# Shaping a minibinder against an ASCH domain protein

A lone tryptophan, set on a helix among glutamates, is the most distinctive residue of this site on an ASCH domain-containing protein from the Terrabacteria group. The site also includes a neighbouring lysine and arginine, a stretch of strand surface, and a loop bearing valine and proline.

Target sequence: MVHQMGLYGEYFKAIKDGKKTVEVRLNDEKRREIKVGDTIEFIKVPEQDDSLLVKVTELRRYDTFKDMYQDIPFKELDGEGWTMEEMIKGTYEIYTPEQENEWGTLAITIKY

Starting minibinder, 89 residues: MTFEESLKEFLDLGEELSKSPNVSIKSVTRFVPRFEGKDKSEITIQQLEIVLDFGEMALHNYNLTEKDREILEKFVKRVKDMITFLEEN

Modelled complex:
Amino acid sequence: MVHQMGLYGEYFKAIKDGKKTVEVRLNDEKRREIKVGDTIEFIKVPEQDDSLLVKVTELRRYDTFKDMYQDIPFKELDGEGWTMEEMIKGTYEIYTPEQENEWGTLAITIKY
Amino acid sequence: MTFEESLKEFLDLGEELSKSPNVSIKSVTRFVPRFEGKDKSEITIQQLEIVLDFGEMALHNYNLTEKDREILEKFVKRVKDMITFLEEN
């Protein structure tokens, strides 16, 4: 199955270069449809003028982004050199703590 | 409502929503300028489905004011209307 979702352009190069192997999302209803072996088409946002295809190789669920970041090395998230506080602050610029509490979080391991 | 009327309302609602400090709303309104000046032939269902995904996510934000929720609901409805129109044509 192919899943389309938005991805900010700053992460495209990291995925293509193999520096980002894990994508981070809320575990909302749409993300819960993803299964290992599925394909994701990332659409560059907000421009929507580029895309890339990846294969899903692993799915890990966490109650909070903090729990996820304590389990997954930051280098896999293109966060090498970042502190926990920097990672959390950046995450909450996209998602809210209330959404995190409602849905939980999903780490999607991807292969370009 | 025509596709063009839905698009105009989508743009107008997006401008109104852009005044909100809410993070989830900001994530949605970033798309709006990309649709300015486009016509039906320049807009795809896939483009609108990405906007819809962000809009429906924003509607689950518990901190939305009732005013912002009402505006966002109309915004999302116009996106759905445009998708339906393109699917039928």
């Amino acid at each position: 199955m192919v899943h389309q979702m938005g991805l900010y352009g700053e992460y495209f190069k990291a995925i293509k270069d193999g520096k980002k192997t894990v994508e981070v999302r809320l575990n909302d209803e749409k993300r819960r449809e993803i299964k290992v072996g599925d394909t994701i088409e990332f659409i560059k946002v907000p421009e929507q003028d580029d895309s890339l295809l990846v294969k899903v190789t692993e799915l890990r669920r966490y109650d909070t982004f903090k729990d996820m970041y304590q389990d997954i090395p930051f280098k896999e998230l293109d966060g090498e050199g970042w502190t926990m506080e920097e990672m959390i602050k950046g995450t909450y610029e996209i998602y809210t703590p209330e959404q995190e509490n409602e849905w939980g979080t999903l780490a999607i391991t991807i292969k370009y | 409502m025509t596709f063009e009327e839905s698009l105009k309302e989508f743009l107008d609602l997006g401008e109104e929503l852009s005044k909100s400090p809410n993070v989830s709303i900001k994530s949605v309104t970033r798309f709006v300028p990309r649709f300015e000046g486009k016509d039906k032939s320049e807009i795809t269902i896939q483009q609108l489905e990405i906007v819809l995904d962000f809009g429906e996510m924003a509607l689950h934000n518990y901190n939305l004011t009732e005013k912002d929720r009402e505006i966002l609901e109309k915004f999302v409805k116009r996106v759905k209307d445009m998708i339906t129109f393109l699917e039928e044509n």

All structures and outcomes described here were computed, not measured.

The starting binder met the target with helix 2, helix 3 and the loop that follows. Each variant was made from the current lead, the best design up to that point, and compared with it. Replacements always refer to the binder, and they were carried forward only when a variant became the lead.

## Variant 1: R30V/Q47N/D53K

With R30V/Q47N/D53K, the binder was predicted to grip the target far worse. In the starting design, Arg30 on helix 2 hydrogen-bonded to target Tyr8. On helix 3, Gln47 made a backbone hydrogen bond with target Gln48, and Asp53 formed salt bridges with target Lys30 and Arg31. The variant could not be placed reliably. A lysine facing that positive patch was a plausible cause, but its effect could not be separated from the others.

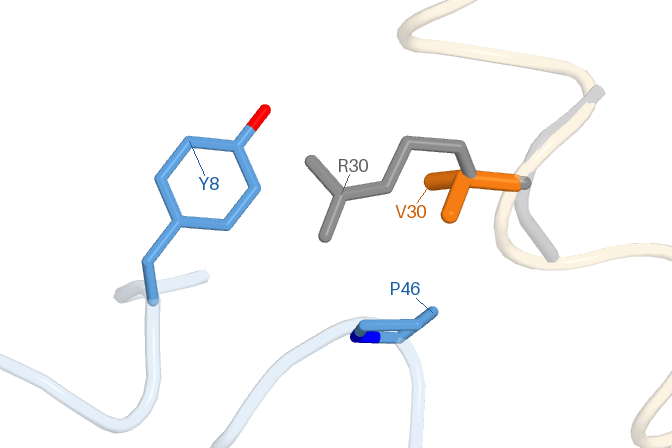
R30V near target Tyr8 and Pro46, laid onto the earlier pose, with the old side chain gray, the new one orange and target residues blue. These views use one predicted model apiece and draw its polar contacts as dashes; only those that persist from model to model count as bonds in the text.

## Variant 2: R30E/E49Q/F54S

R30E/E49Q/F54S greatly weakened predicted binding. Binder Arg30 had rested against target Tyr8 and Pro46, while on helix 3 Glu49 had grazed target Gln4 and Phe54 had covered target Gly6. No dependable arrangement emerged for the variant, leaving open whether the charge changes or the lost ring mattered more.

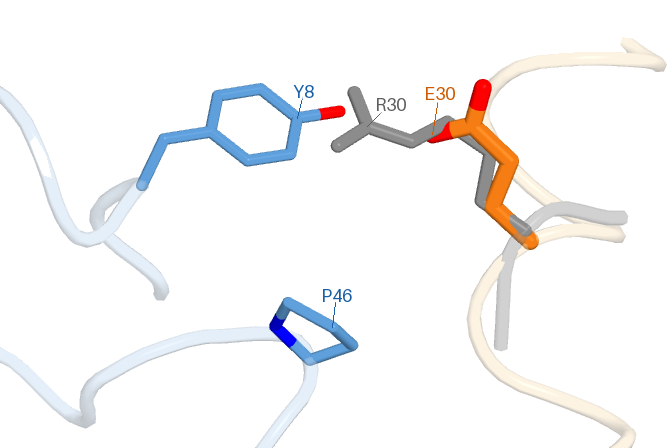
R30E beside target Tyr8 and Pro46.

## Variant 3: D53N

The D53N mutant was expected to bind far less avidly than the current lead, and its position on the target was uncertain. Asparagine is about the size of aspartate but uncharged. The salt bridges to target Lys30 and Arg31 therefore seemed to outweigh any repulsion between binder Asp53 and nearby target Asp28.

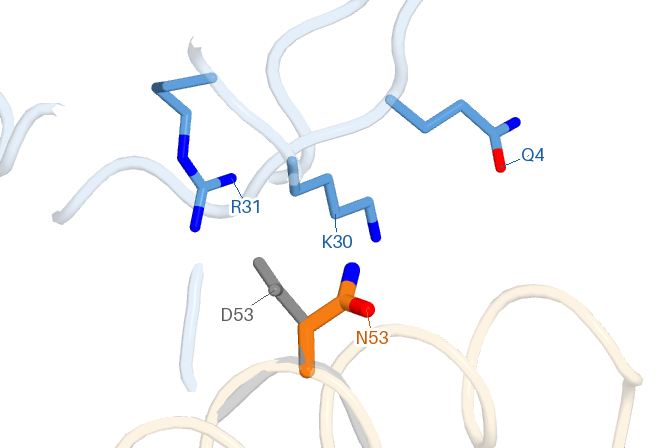
D53N laid onto the earlier pose, with target Gln4, Lys30 and Arg31.

## Variant 4: I50V

With I50V, the modelled grip was worse. Ile50, on binder helix 3, had nestled among target Gln4, Met5, Ile43 and Gln48, and the variant lacked a trustworthy pose. Valine keeps the branching but is one carbon smaller, which suggested that this patch needed the full reach of isoleucine.

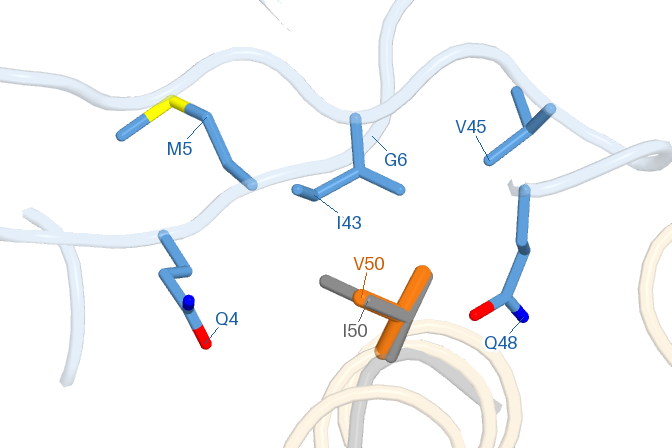
I50V among target Gln4, Met5, Ile43 and Gln48.

## Variant 5: F54H

F54H sharply weakened computed binding and left no convincing complex. Binder Phe54 had lain over target Gly6, where the absence of a side chain lets a flat ring approach the strand backbone. Histidine is flat too, but smaller and more polar, and probably made a poorer cover.

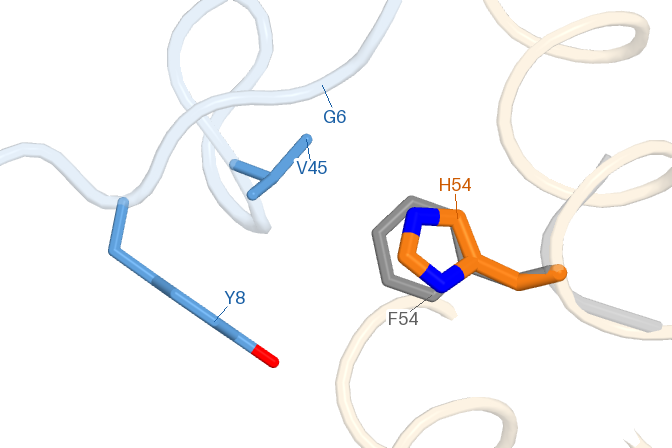
F54H superimposed on the earlier pose, near target Gly6, Tyr8 and Val45.

## Variant 6: V23I/F31W/R34I

The V23I/F31W/R34I mutant was predicted to bind much less avidly than the current lead. Along binder helix 2, Val23 had brushed target Glu93, Phe31 had pressed against target Val45, Pro46 and Gln48, and Arg34 had formed a salt bridge with target Glu47. Crowding by tryptophan or loss of the charge pair could have contributed, but there was no reliable structure to consult.

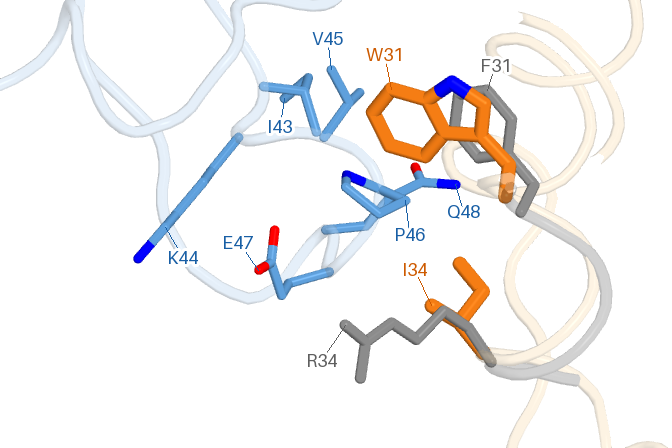
F31W and R34I laid onto the earlier pose, along target Ile43 through Gln48.

## Variant 7: F31Y

With F31Y, the binder was expected to hold the target far less well, and its placement became uncertain. Tyrosine adds only a hydroxyl to the ring that had met target Val45, Pro46 and Gln48. That group may have lacked room, or been shielded from water without gaining a hydrogen-bond partner.

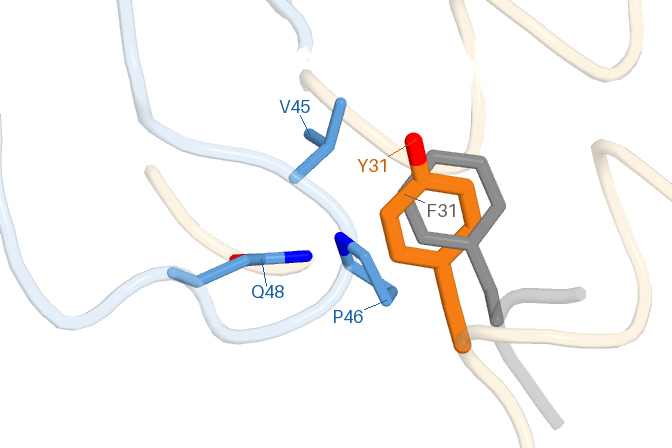
F31Y beside target Val45, Pro46 and Gln48.

## Variant 8: F54Y

F54Y severely weakened predicted binding, with no well-defined pose to replace the contact at target Gly6. Both tyrosine and histidine had now fared badly at binder position 54. An aromatic ring alone was apparently insufficient, and the surface seemed to favor the shape and nonpolar character of phenylalanine.

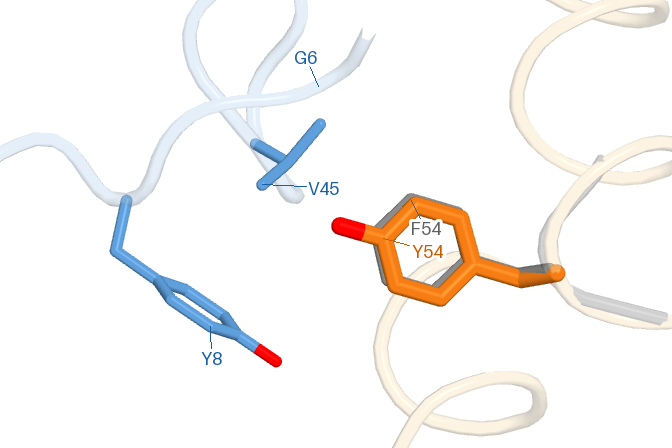
F54Y overlaid on the earlier pose, with target Gly6, Tyr8 and Val45.

## Variant 9: Y62S/N63D

The Y62S/N63D mutant was expected to bind more avidly and became the current lead. In the binder loop, Ser62 kept the contact with target Glu98 but lost Glu102, and Asp63 gave up the hydrogen bond that asparagine had made to Glu98.

Elsewhere, binder Gln46 gained a hydrogen bond to target Gln4 and binder Met57 reached target Trp103, while binder Arg30 lost its hydrogen bond to target Tyr8. The local losses did not explain the improvement, which may have come from a small resettling of helix 3.

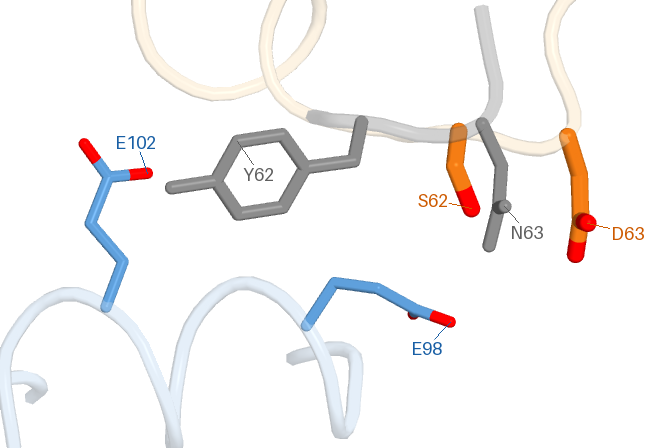
Y62S and N63D near target Glu98 and Glu102.

## Variant 10: F31N/I50Y/M57I

With F31N/I50Y/M57I, the computed grip was far worse, and no credible complex formed. Met57, on binder helix 3, had touched target Leu26, Asp28 and Trp103 and made a backbone hydrogen bond with Gln99. Its flexible side chain became branched, while binder position 31 lost its ring and position 50 grew much bulkier. Any of these could have spoiled the fit.

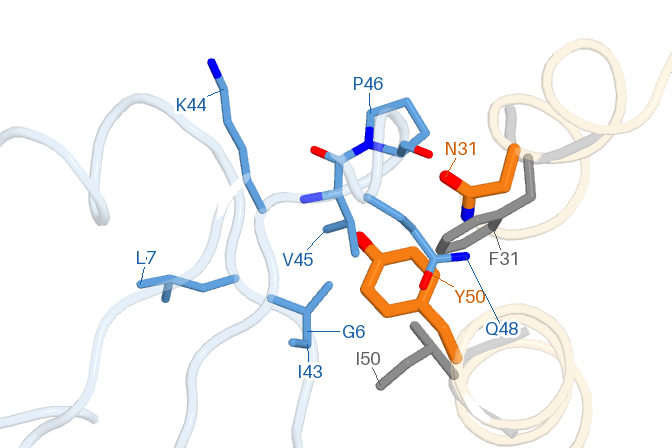
I50Y and F31N laid onto the earlier pose, near target Gly6, Ile43, Val45, Pro46 and Gln48.

## Variant 11: R30E

R30E improved predicted binding and was carried forward. Binder Glu30 leaned on target Pro46 just as arginine had, so the contacts offered no explanation. Arginine's hydrogen bond to target Tyr8 was already gone in this lead. The result pointed toward the other replacements as the trouble in variant 2, although the binder's loop differed there.

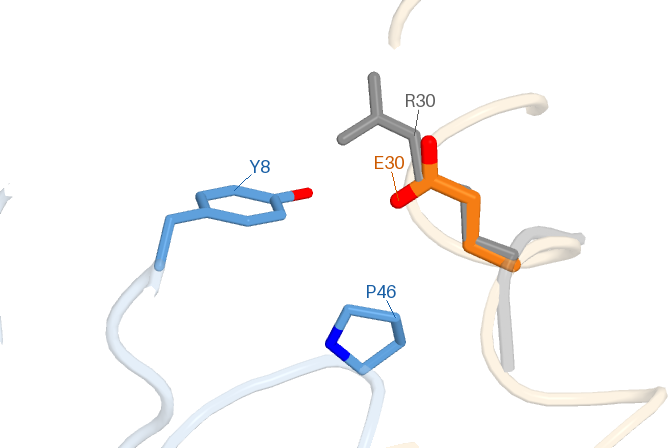
R30E with target Tyr8 and Pro46.

## Variant 12: I50Y/H60F/N61S

The I50Y/H60F/N61S mutant was modelled as binding far less avidly than the current lead and could not be positioned with confidence. His60 on binder helix 3 had rested on target Trp103, and Asn61 in the binder loop had skimmed target Thr96. As in variant 10, tyrosine may have overfilled the space at binder position 50, but it was never tested alone.

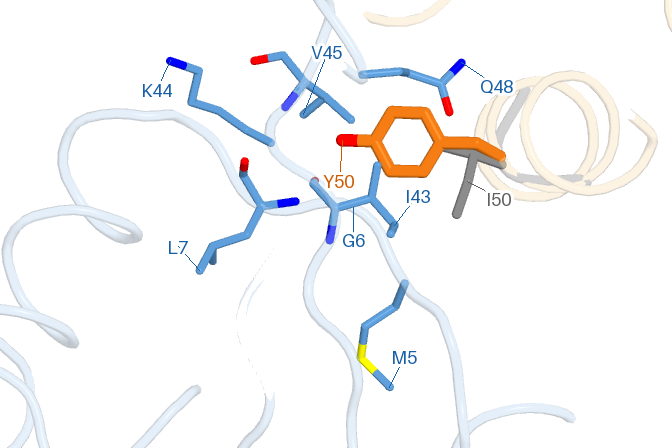
I50Y superimposed on the earlier pose, among target Met5, Gly6, Ile43, Val45 and Gln48.

## Variant 13: S27L/R34Y/S62Y

With S27L/R34Y/S62Y, the binder was predicted to grip better, and it became the current lead. On helix 2, Ser27 had scarcely reached target Tyr8, whereas Leu27 made a hydrophobic contact with target Ile94. Binder Tyr34 kept arginine's contact with target Glu47 and added Pro46, a ring that often pairs well with aromatic side chains.

The restored binder Tyr62 lay against target Glu98 and hydrogen-bonded to Glu102. Binder Gln46 also gained target Ile43, while binder Asp53 lost its close packing with target Lys30 but kept the salt bridge. Broader coverage probably helped, though no single replacement could be credited.

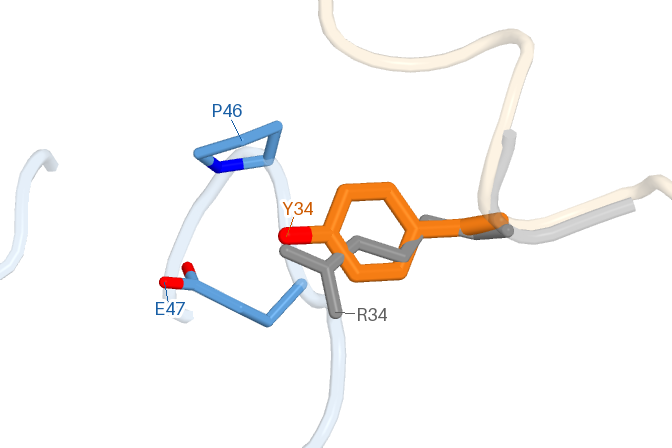
R34Y beside target Pro46 and Glu47.

## Variant 14: D53A

D53A weakened modelled binding. The salt bridges to target Lys30 and Arg31 disappeared, and alanine made no lasting contact in their place. Binder Met57 also lost touch with target Asp28. As in variant 3, the negative charge appeared to be worth keeping.

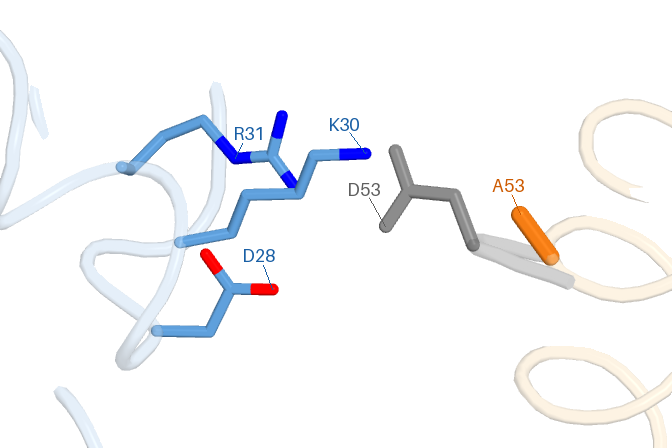
D53A near target Asp28, Lys30 and Arg31.

## Variant 15: Q46N/M57F/Y62K

The Q46N/M57F/Y62K mutant was expected to bind far less avidly than the current lead. The shorter binder Asn46 still touched target Gln4 but lost the hydrogen bond to it and the contact with Ile43. Binder Phe57 kept methionine's neighbours and added target Tyr95, yet lost the backbone hydrogen bond with Gln99. Binder Lys62 left target Glu98 and only grazed Glu102, despite its complementary charge. The combined losses apparently outweighed the added packing.

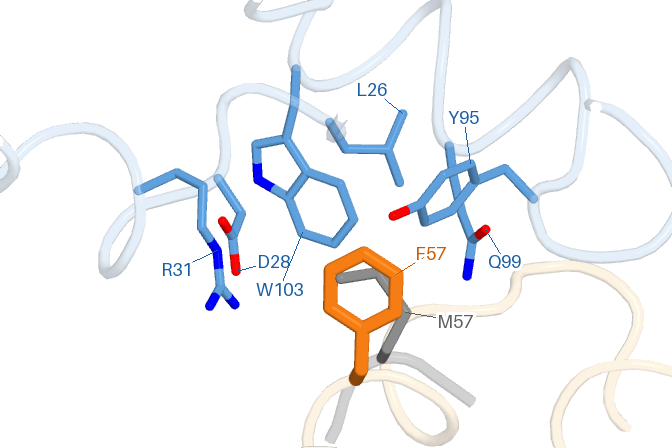
M57F among target Leu26, Asp28, Tyr95, Gln99 and Trp103.

## Variant 16: D53N

With D53N, the predicted grip was again worse, though the drop was smaller than in variant 3. Binder Asn53 merely brushed target Lys30, the salt bridges were gone, and binder Met57 lost its contact with target Asp28. The replacements accumulated since then may have cushioned the loss of charge.

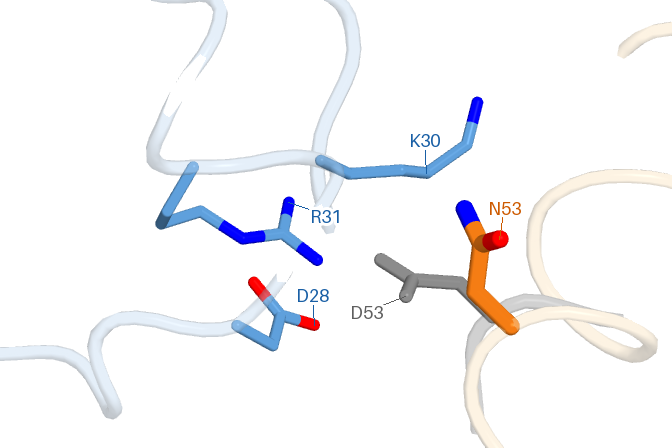
D53N beside target Asp28, Lys30 and Arg31.

## Variant 17: Y34H/Q47S/D53E

Y34H/Q47S/D53E weakened computed binding. Binder His34 still met target Pro46 and Glu47. Binder Glu53 preserved the salt bridges and added packing against target Lys30, while remaining near Asp28. Binder Ser47 retained the backbone hydrogen bond with target Gln48 but no longer nestled against it. That was the only evident loss, although the smaller ring or longer acid could also have carried a cost.

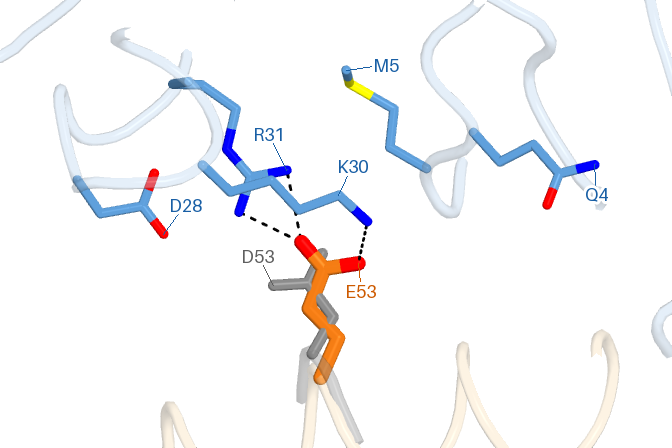
D53E with target Gln4, Met5, Asp28, Lys30 and Arg31.

## Variant 18: F31V

The F31V mutant was predicted to bind less avidly than the current lead. Valine reached only target Pro46, giving up Val45 and Gln48, and binder Glu30 traded its contact with target Pro46 for a hydrogen bond to Tyr8. Although nonpolar, valine seemed too small to span this loop.

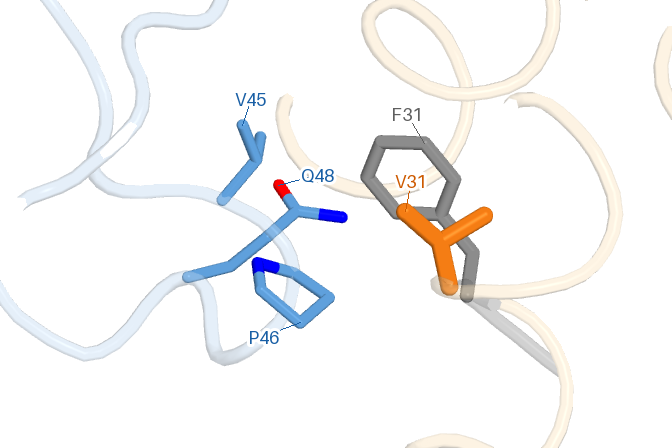
F31V near target Val45, Pro46 and Gln48.

## Variant 19: E30F/F35Q

With E30F/F35Q, the binder was expected to grip far worse, and no reliable pose remained. On helix 2, Glu30 had contacted target Pro46, while Phe35 had only just reached target Gln48. These modest contacts did not account for so large a drop. A ring at binder position 30 might have crowded the interface, or Phe35 might have supported the binder's own fold.

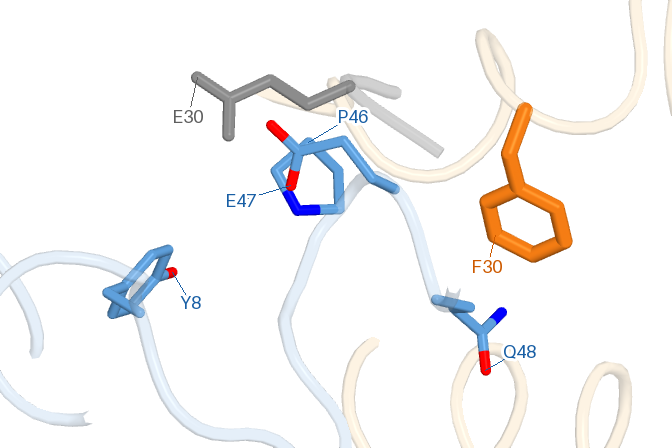
E30F laid onto the earlier pose, with target Tyr8, Pro46, Glu47 and Gln48.

## The best design and what the target favored

Variant 13 was the best design overall, with a confidently modelled interface and far better predicted binding than the start. Its net changes were S27L/R30E/R34Y/N63D, since position 62 had returned to tyrosine.

Final sequence: MTFEESLKEFLDLGEELSKSPNVSIKLVTEFVPYFEGKDKSEITIQQLEIVLDFGEMALHNYDLTEKDREILEKFVKRVKDMITFLEEN

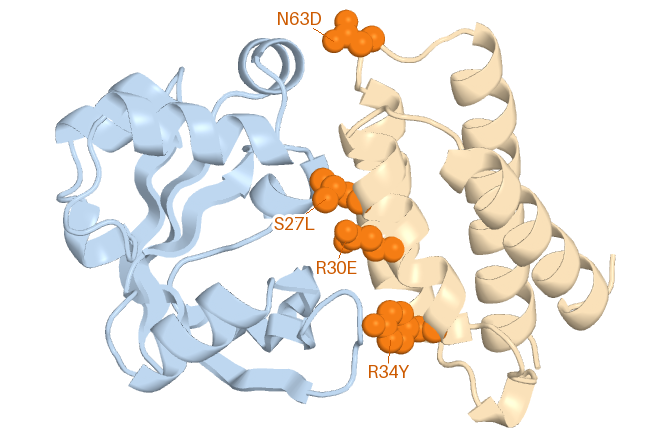
The whole final complex, with the target pale blue, the binder pale orange and the side chains that differ from the start as orange spheres.

The predictions favored a closely fitted nonpolar centre beside an acidic anchor. Binder Phe31 spanned target Val45, Pro46 and Gln48, and binder Ile50 covered the strand surface around target Met5 and Ile43. Binder Phe54, initially over target Gly6, finished against Val45, while binder Asp53 paired with target Lys30 and Arg31. Single replacements supported each of these choices.

Around that centre, the evidence came mostly from grouped replacements and was less certain. The favored binder had Leu27 against target Ile94, Tyr34 against target Pro46, and glutamines at 46 and 47 reaching target Gln4 and Gln48. Its Met57 and His60 met target Trp103, and its Tyr62 hydrogen-bonded to target Glu102. Glutamate was preferred to arginine at binder position 30, for no visible reason. Binder Asp63 ended near the like charge of target Glu98 and was never shown to help alone.

Above all, the predictions favored keeping phenylalanine at binder positions 31 and 54, isoleucine at 50 and aspartate at 53, and avoiding more polar rings at 31 or 54, smaller side chains at 31 or 50, and any loss of negative charge at 53.